# Side-chain preferences of a minibinder against a Rhodobacterales DUF6504 protein

The surface covered by the binder is a sheet rich in aromatic and charged side chains, bordered by the target's N-terminal segment and a loop carrying tryptophans and aspartates. The target is a DUF6504 family protein from Rhodobacterales, possibly a single domain of it. A 68-residue minibinder lies across this surface using its second and third helices and the loop between them.

Target sequence: MPRPLLLWRPEPVTAPDTPRPPRTFRWRGRDWQASAQTGPERIAPEWWLDDPDWRSGPRDYWRVDTDRGERLWLFYAHGGATSSGWFCQGSFA

Starting binder sequence: HLRRLRRVLRRAERFRDRGLSEKEAEELAEEFQRFLSEVMNRDSDEAFRQAIRAFHKFMYLLRKYLKQ

Co-folded model of the target and the binder:
Amino acid sequence: MPRPLLLWRPEPVTAPDTPRPPRTFRWRGRDWQASAQTGPERIAPEWWLDDPDWRSGPRDYWRVDTDRGERLWLFYAHGGATSSGWFCQGSFA
Amino acid sequence: HLRRLRRVLRRAERFRDRGLSEKEAEELAEEFQRFLSEVMNRDSDEAFRQAIRAFHKFMYLLRKYLKQ
């Protein structure tokens, strides 16, 4: 049974830089295949968060079920003061 | 479930004045992660939305109150 993993600092995911969630992507040196995707849930960071990790602009969160039976939290960062792209916030189930 | 996530948030807020030690933050995060996993394993769009918002509030509180 996989252990839940919450990443305090999101990790980059290699995928096309577009808001559509990828069906295949690379994370932690492995290739992953999405079997189902739930989302998006858009969250905008609050102005009072004076932390570079929170200045990514709006984030579109997706719950992604994989062919490995894991459930990942991915998000697309739309970019603000930082680069846009896909990130992983955690692994559950 | 969501109530337990919100209870963890309220506990974190109690450290506003004195801050959180690293050990206290780890204990809260572990508890939060456990309850978050339970909510994420439900097949409910509403549960997903509320879990994401609770997560962001929790991260905000940790970063604000964690002693550095």
């Amino acid at each position: 049974m996989p252990r839940p993993l919450l990443l305090w600092r999101p990790e980059p995911v290699t995928a096309p830089d577009t808001p559509r969630p990828p069906r295949t992507f690379r994370w932690r040196g492995r290739d992953w295949q999405a079997s189902a995707q739930t989302g998006p849930e858009r969250i905008a960071p609050e102005w009072w968060l004076d932390d570079p990790d929170w200045r990514s602009g709006p984030r579109d969160y997706w719950r992604v079920d994989t062919d490995r039976g894991e459930r990942l939290w991915l998000f697309y960062a739309h970019g603000g003061a930082t680069s846009s792209g896909w990130f992983c916030q955690g692994s559950f189930a | 479930h969501l109530r337990r996530l919100r209870r963890v948030l309220r506990r974190a807020e109690r450290f506003r004045d004195r801050g959180l030690s690293e050990k206290e933050a780890e204990e809260l995060a572990e508890e939060f992660q456990r309850f978050l996993s339970e909510v994420m394993n439900r097949d409910s769009d509403e549960a997903f939305r509320q879990a994401i918002r609770a997560f962001h509030k929790f991260m905000y509180l940790l970063r604000k109150y964690l002693k550095q």

Every structure here is a prediction, and every statement about binding is computed rather than measured. Each design is made from, and compared with, the reference, which is the leading design at that point and initially the starting binder. Mutated residues always belong to the binder, and the residues they contact belong to the target.

## Helix 2 and the target's N-terminal segment

Gln33Val replaces a glutamine that hydrogen-bonds to the backbone of target Pro4 and rests against Leu6. The design is predicted to bind more weakly, and the complex cannot be modelled reliably. Valine cannot form that hydrogen bond and is less suited to a helix, and either may contribute.

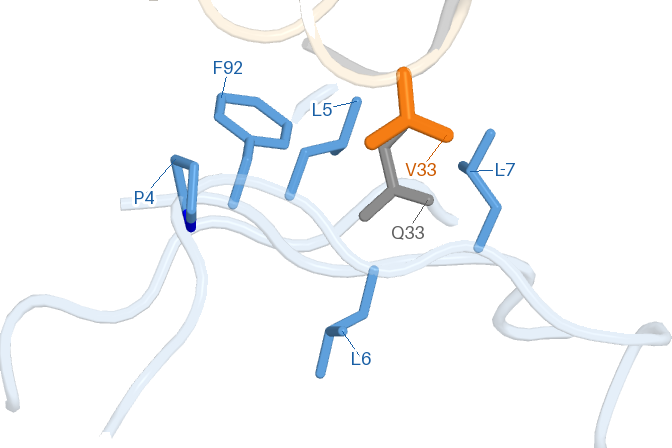
Gln33Val near target Pro4, Leu6 and Leu7, with the old side chain in gray, the new one in orange and target residues in blue. Each close-up shows one of several predicted models, with close polar atoms joined by dashes; only those that persist from model to model count as bonds in the text.

Ala25Trp + Gln33Leu + Arg63Val changes the same glutamine, an alanine with no consistent target contact, and the binder's Arg63, which forms salt bridges with target Asp51 and Asp53. Computed binding goes down sharply, and the binder's placement is uncertain. Removing polar contacts at two sites is a plausible cause, but the three effects cannot be separated.

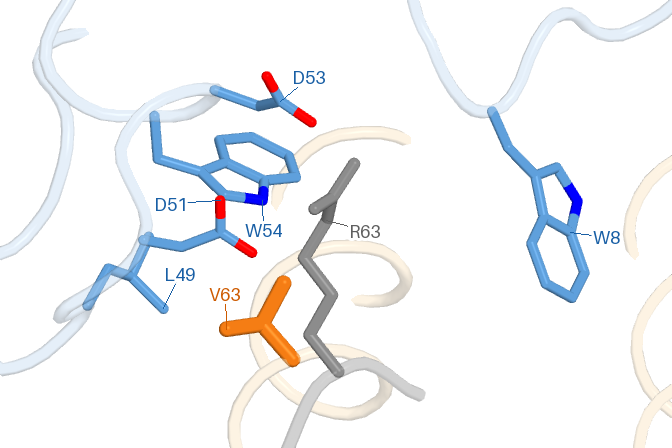
Arg63Val near target Asp51 and Asp53, with the variant overlaid on the reference pose.

## The central aromatic patch

Ile52Trp alters a helix 3 residue nestled among target Glu41, Ile43, Tyr61 and Trp73. The mutation is predicted to impair binding severely, and no dependable complex emerges. The site is probably too enclosed for an indole ring.

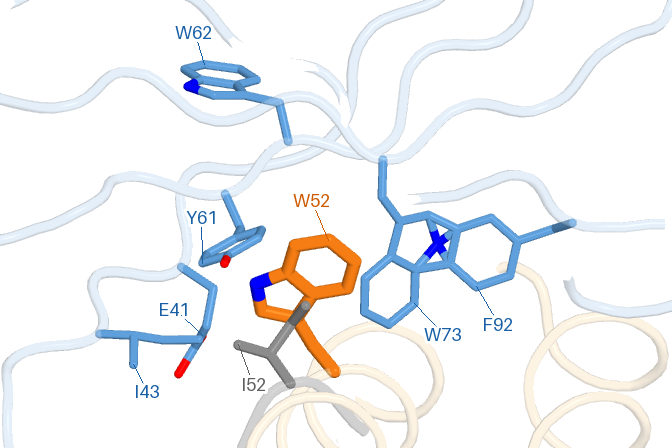
Ile52Trp among target Glu41, Ile43, Tyr61 and Trp73.

Met40Leu + Asn41Asp + Phe55Met changes two neighbours of target Trp73. Met40 also meets target Arg63 and bonds through its backbone to Arg71, while Phe55 also touches Leu6 and Gln89. Asn41 only grazes Arg71 and Ala93. Computed binding goes down, with no well-defined pose. The fit around Trp73 may suffer, though no single mutation can be blamed.

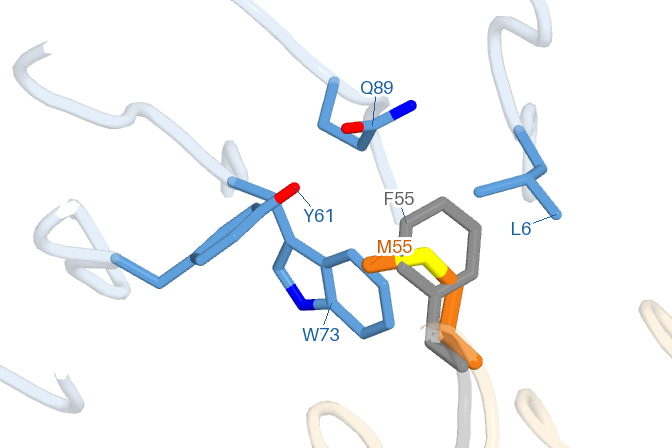
Phe55Met beside target Leu6, Trp73 and Gln89.

Leu36Phe enlarges a helix 2 side chain that sits against target Leu6, Trp73 and Phe92. This design is predicted to bind more tightly and becomes the reference. Phenylalanine keeps all three partners, and its ring likely fills the space between them more fully. Elsewhere, binder Asn41 gains contact with target Ala93, while binder Phe48 and Leu62 lose touch with Trp73 and Trp8, respectively.

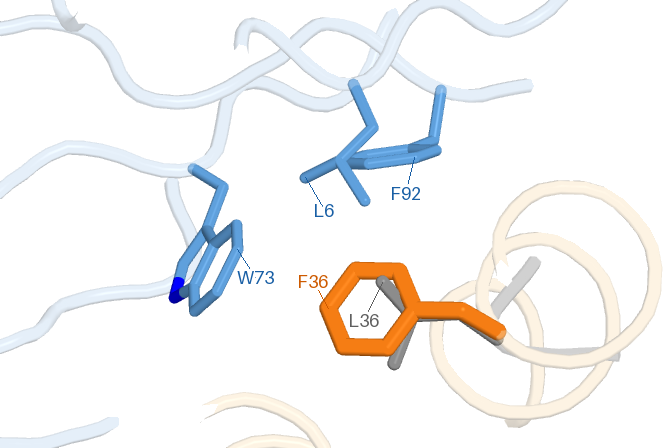
Leu36Phe against target Leu6, Trp73 and Phe92.

## Helix 3 and the connecting loop

Phe58Tyr adds a hydroxyl to a ring that leans on target Trp8. Computed binding goes down. The tyrosine makes no lasting contact, binder Phe55 also loses Trp8, and binder Arg63 loses its salt bridge to target Asp51. The hydroxyl may be poorly accommodated, shifting this end of the helix.

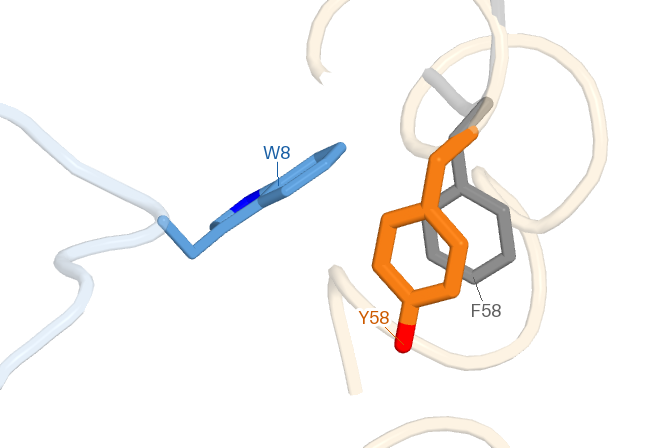
Phe58Tyr next to target Trp8.

In Arg42Leu + Asp43Arg + Phe55His, Arg42 starts with a backbone hydrogen bond to target Arg63, and Asp43 with a salt bridge to Arg71. Phe55 lies among Leu6, Trp8, Trp54, Trp73 and Gln89. The design is predicted to bind far more weakly and has no trustworthy pose. An arginine facing Arg71 and a polar ring in a largely hydrophobic site are both plausible causes, but neither is isolated.

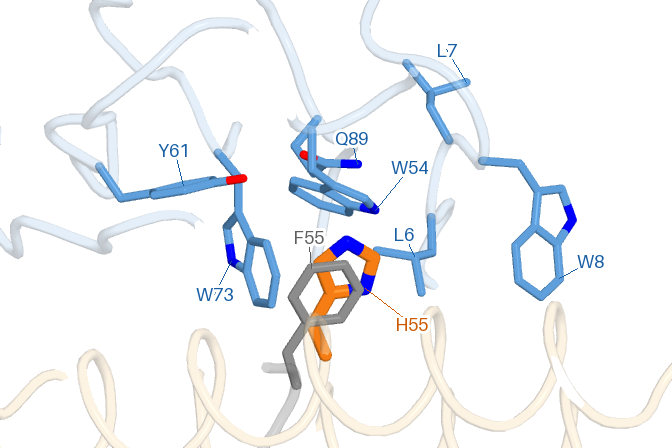
Phe55His among target Leu6, Trp8, Trp54, Trp73 and Gln89.

Ile52Thr puts a smaller, polar side chain where isoleucine meets target Glu41, Ile43, Tyr61 and Trp73. It is predicted to improve binding greatly and is carried into the reference. Threonine retains these neighbours and adds a hydrogen bond to Trp73, and the binder gains contacts with target Trp8, Thr38 and Pro40. Together with the tryptophan result, this suggests a tight site that favors a compact hydrogen-bonding residue.

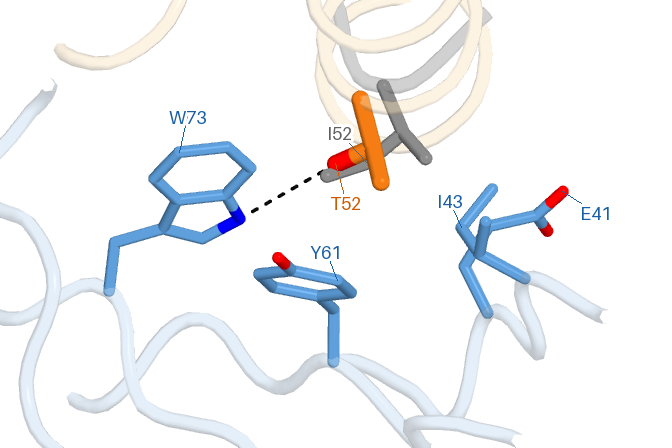
Ile52Thr among target Glu41, Ile43, Tyr61 and Trp73.

## The rim of the interface

Ser37Asp introduces a charge where serine touches target Phe92. The design is predicted to bind more weakly. Aspartate keeps that contact and also reaches Pro4, so lost contacts do not explain the result. A carboxylate may be costly between two nonpolar residues.

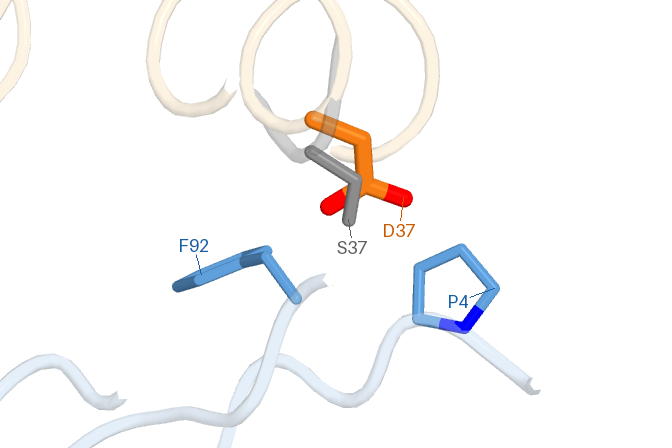
Ser37Asp near target Pro4 and Phe92.

Arg42Met + Asp45Glu + Arg49Ile spans the loop and the start of helix 3. The Arg42 backbone bonds to target Arg63 and Arg71, and Asp45 touches Thr38. Arg49 forms a salt bridge with Glu41 and a hydrogen bond to the Pro40 backbone. Computed binding goes up, making this design the reference.

Met42 and Glu45 keep their predecessors' contacts, Ile49 rests on Glu41 without the polar bonds, and binder Ser44 gains a backbone hydrogen bond to target Arg63. Less positive charge near the target's arginines may help, but the gain can be assigned only to the three mutations together.

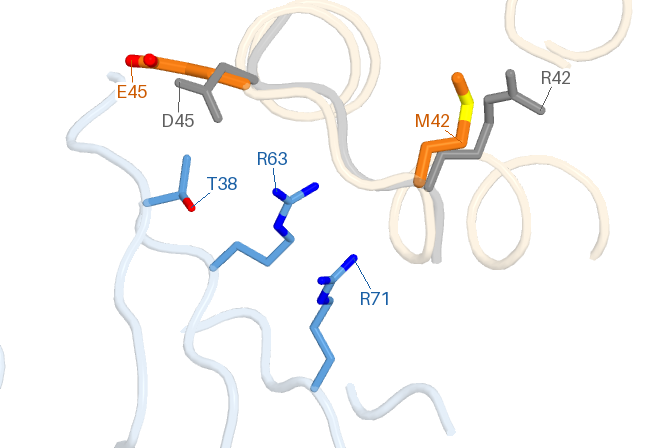
Arg42Met and Asp45Glu near target Thr38, Arg63 and Arg71.

## Aromatic side chains and their neighbours on both helices

Phe36Met exchanges the ring that now touches target Leu7, Trp73 and Phe92 for a flexible chain. The mutation is predicted to impair binding. Methionine holds the two aromatic partners but loses Leu7, and binder Met40 no longer lies against target Arg63. A broad, rigid side chain appears to span this site better.

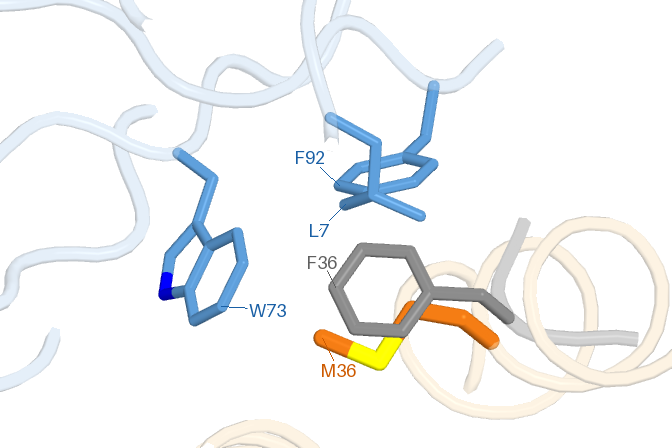
Phe36Met near target Leu7, Trp73 and Phe92.

Gln33Trp + Asn41Val + Phe48Leu changes three contact points. Gln33 touches target Pro4 and Leu7, and Asn41 hydrogen-bonds with Arg71 and Ala93. Phe48 covers Thr38, Gly39, Glu41, Tyr61, Trp62 and Arg63. Computed binding falls steeply, and the complex is not predicted with confidence. Crowding at position 33, a lost side-chain hydrogen bond at 41 and reduced coverage at 48 could each contribute.

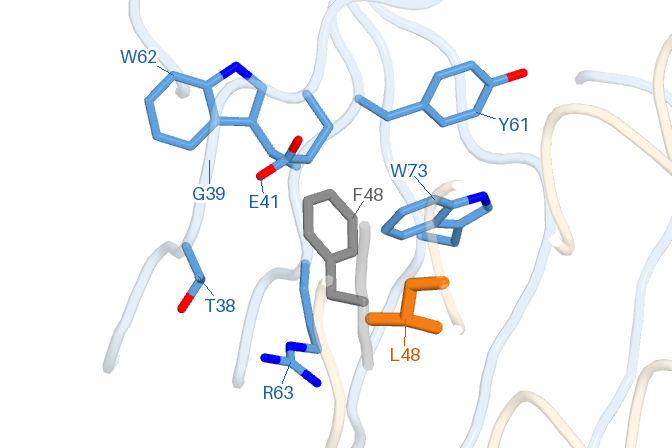
Phe48Leu over target Thr38, Gly39, Glu41, Tyr61, Trp62 and Arg63.

Tyr60Glu replaces a ring lying against Trp48 and Leu49 in the target's loop. Predicted binding is essentially unchanged, and the reference keeps its tyrosine. Glutamate gives up both contacts and only brushes Trp47, which suggests that this peripheral contact contributes little.

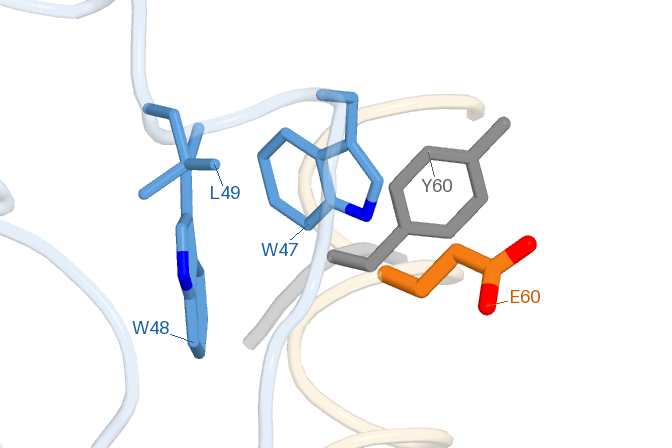
Tyr60Glu beside target Trp47, Trp48 and Leu49.

Phe48Met alters only the ring that covers the target's sheet from Thr38 across to Arg63. This design is predicted to bind more weakly. Methionine retains just those two partners, and several binder residues shift from target Leu7 toward Leu6 or lose it altogether. The flat ring probably provides coverage that a narrow chain cannot.

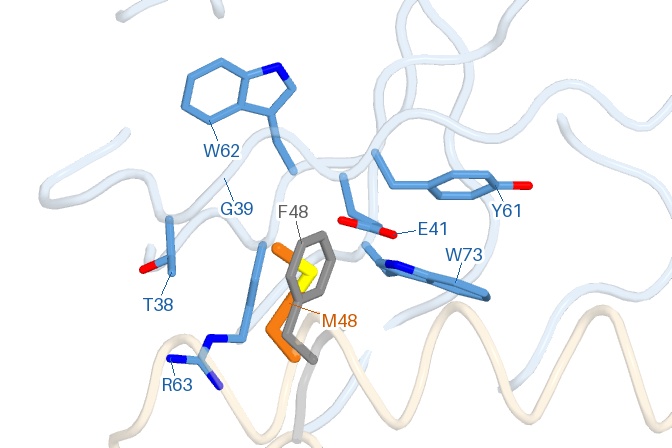
Phe48Met near target Thr38, Glu41, Tyr61 and Arg63.

Phe48Leu + Thr52Ile + Phe55Asp changes that ring, the threonine bonded to target Trp73, and the phenylalanine touching Leu7, Trp8 and Trp73. The combination is predicted to impair binding heavily, leaving the binder's position unresolved. Isoleucine at 52 already compares poorly with threonine, and a charge at hydrophobic position 55 is likely costly, but their shares are unknown.

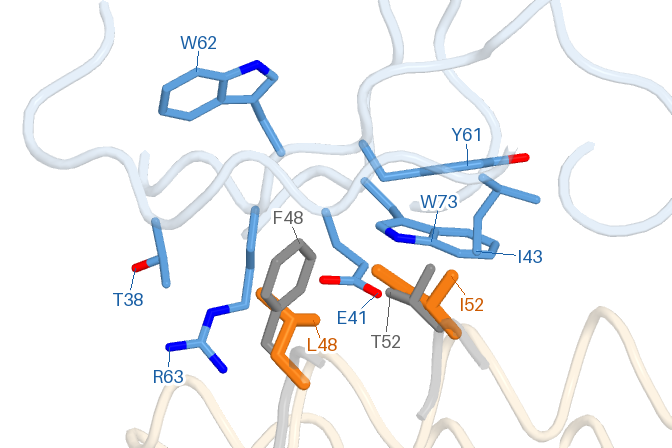
Phe48Leu and Thr52Ile near target Glu41, Tyr61 and Trp73, with the variant superimposed on the reference pose.

Phe36Leu restores the starting residue where phenylalanine meets target Leu7, Trp73 and Phe92. Computed binding goes down. Leucine touches Leu6 and Trp73 but not Leu7 or Phe92, and binder Gln33 and Phe55 also lose Leu7. The preference for a ring therefore appears to hold in both sequence backgrounds.

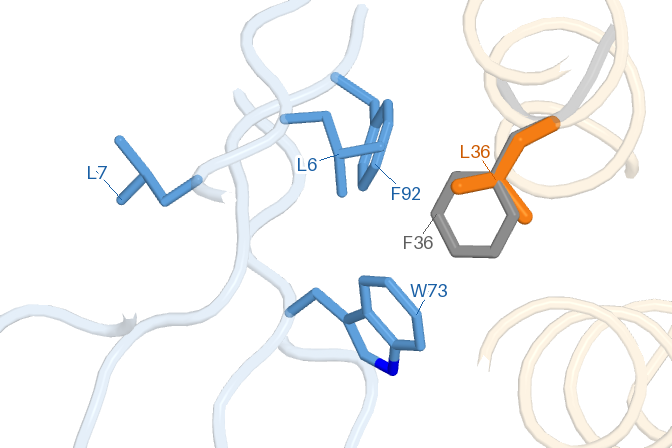
Phe36Leu near target Leu6, Leu7, Trp73 and Phe92.

## The resulting interface

The best design carries Leu36Phe + Arg42Met + Asp45Glu + Arg49Ile + Ile52Thr. It is predicted to bind far more tightly than the starting binder, and its interface is modelled with confidence.

Final binder sequence: HLRRLRRVLRRAERFRDRGLSEKEAEELAEEFQRFFSEVMNMDSEEAFIQATRAFHKFMYLLRKYLKQ

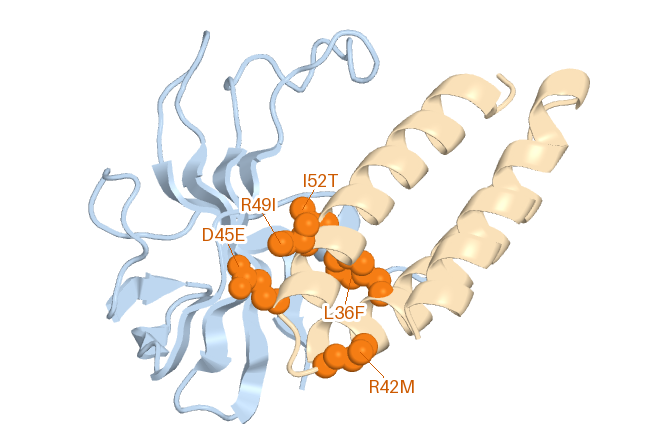
The final complex, with the target in pale blue, the binder in pale orange and side chains that differ from the start as orange spheres.

## What the predictions favor

The interface centres on target Trp73. The predictions favor a small, hydrogen-bonding threonine beside it at binder position 52, and phenylalanines at 36 (against Leu7, Trp73 and Phe92), 48 (across the sheet) and 58 (against Trp8). Binder Met40 and Phe55 also contact Trp73, and Asp43 pairs with target Arg71. These are reasonable to keep, although they are varied only in combinations.

At the rim, the models favor glutamine over valine at 33 and serine over aspartate at 37. Met42, Glu45 and Ile49 are favored as a set, and position 60 tolerates glutamate. The changes to avoid, on these predictions, are bulk at 52, a hydroxyl on the ring at 58, and nonaromatic replacements at 36 or 48.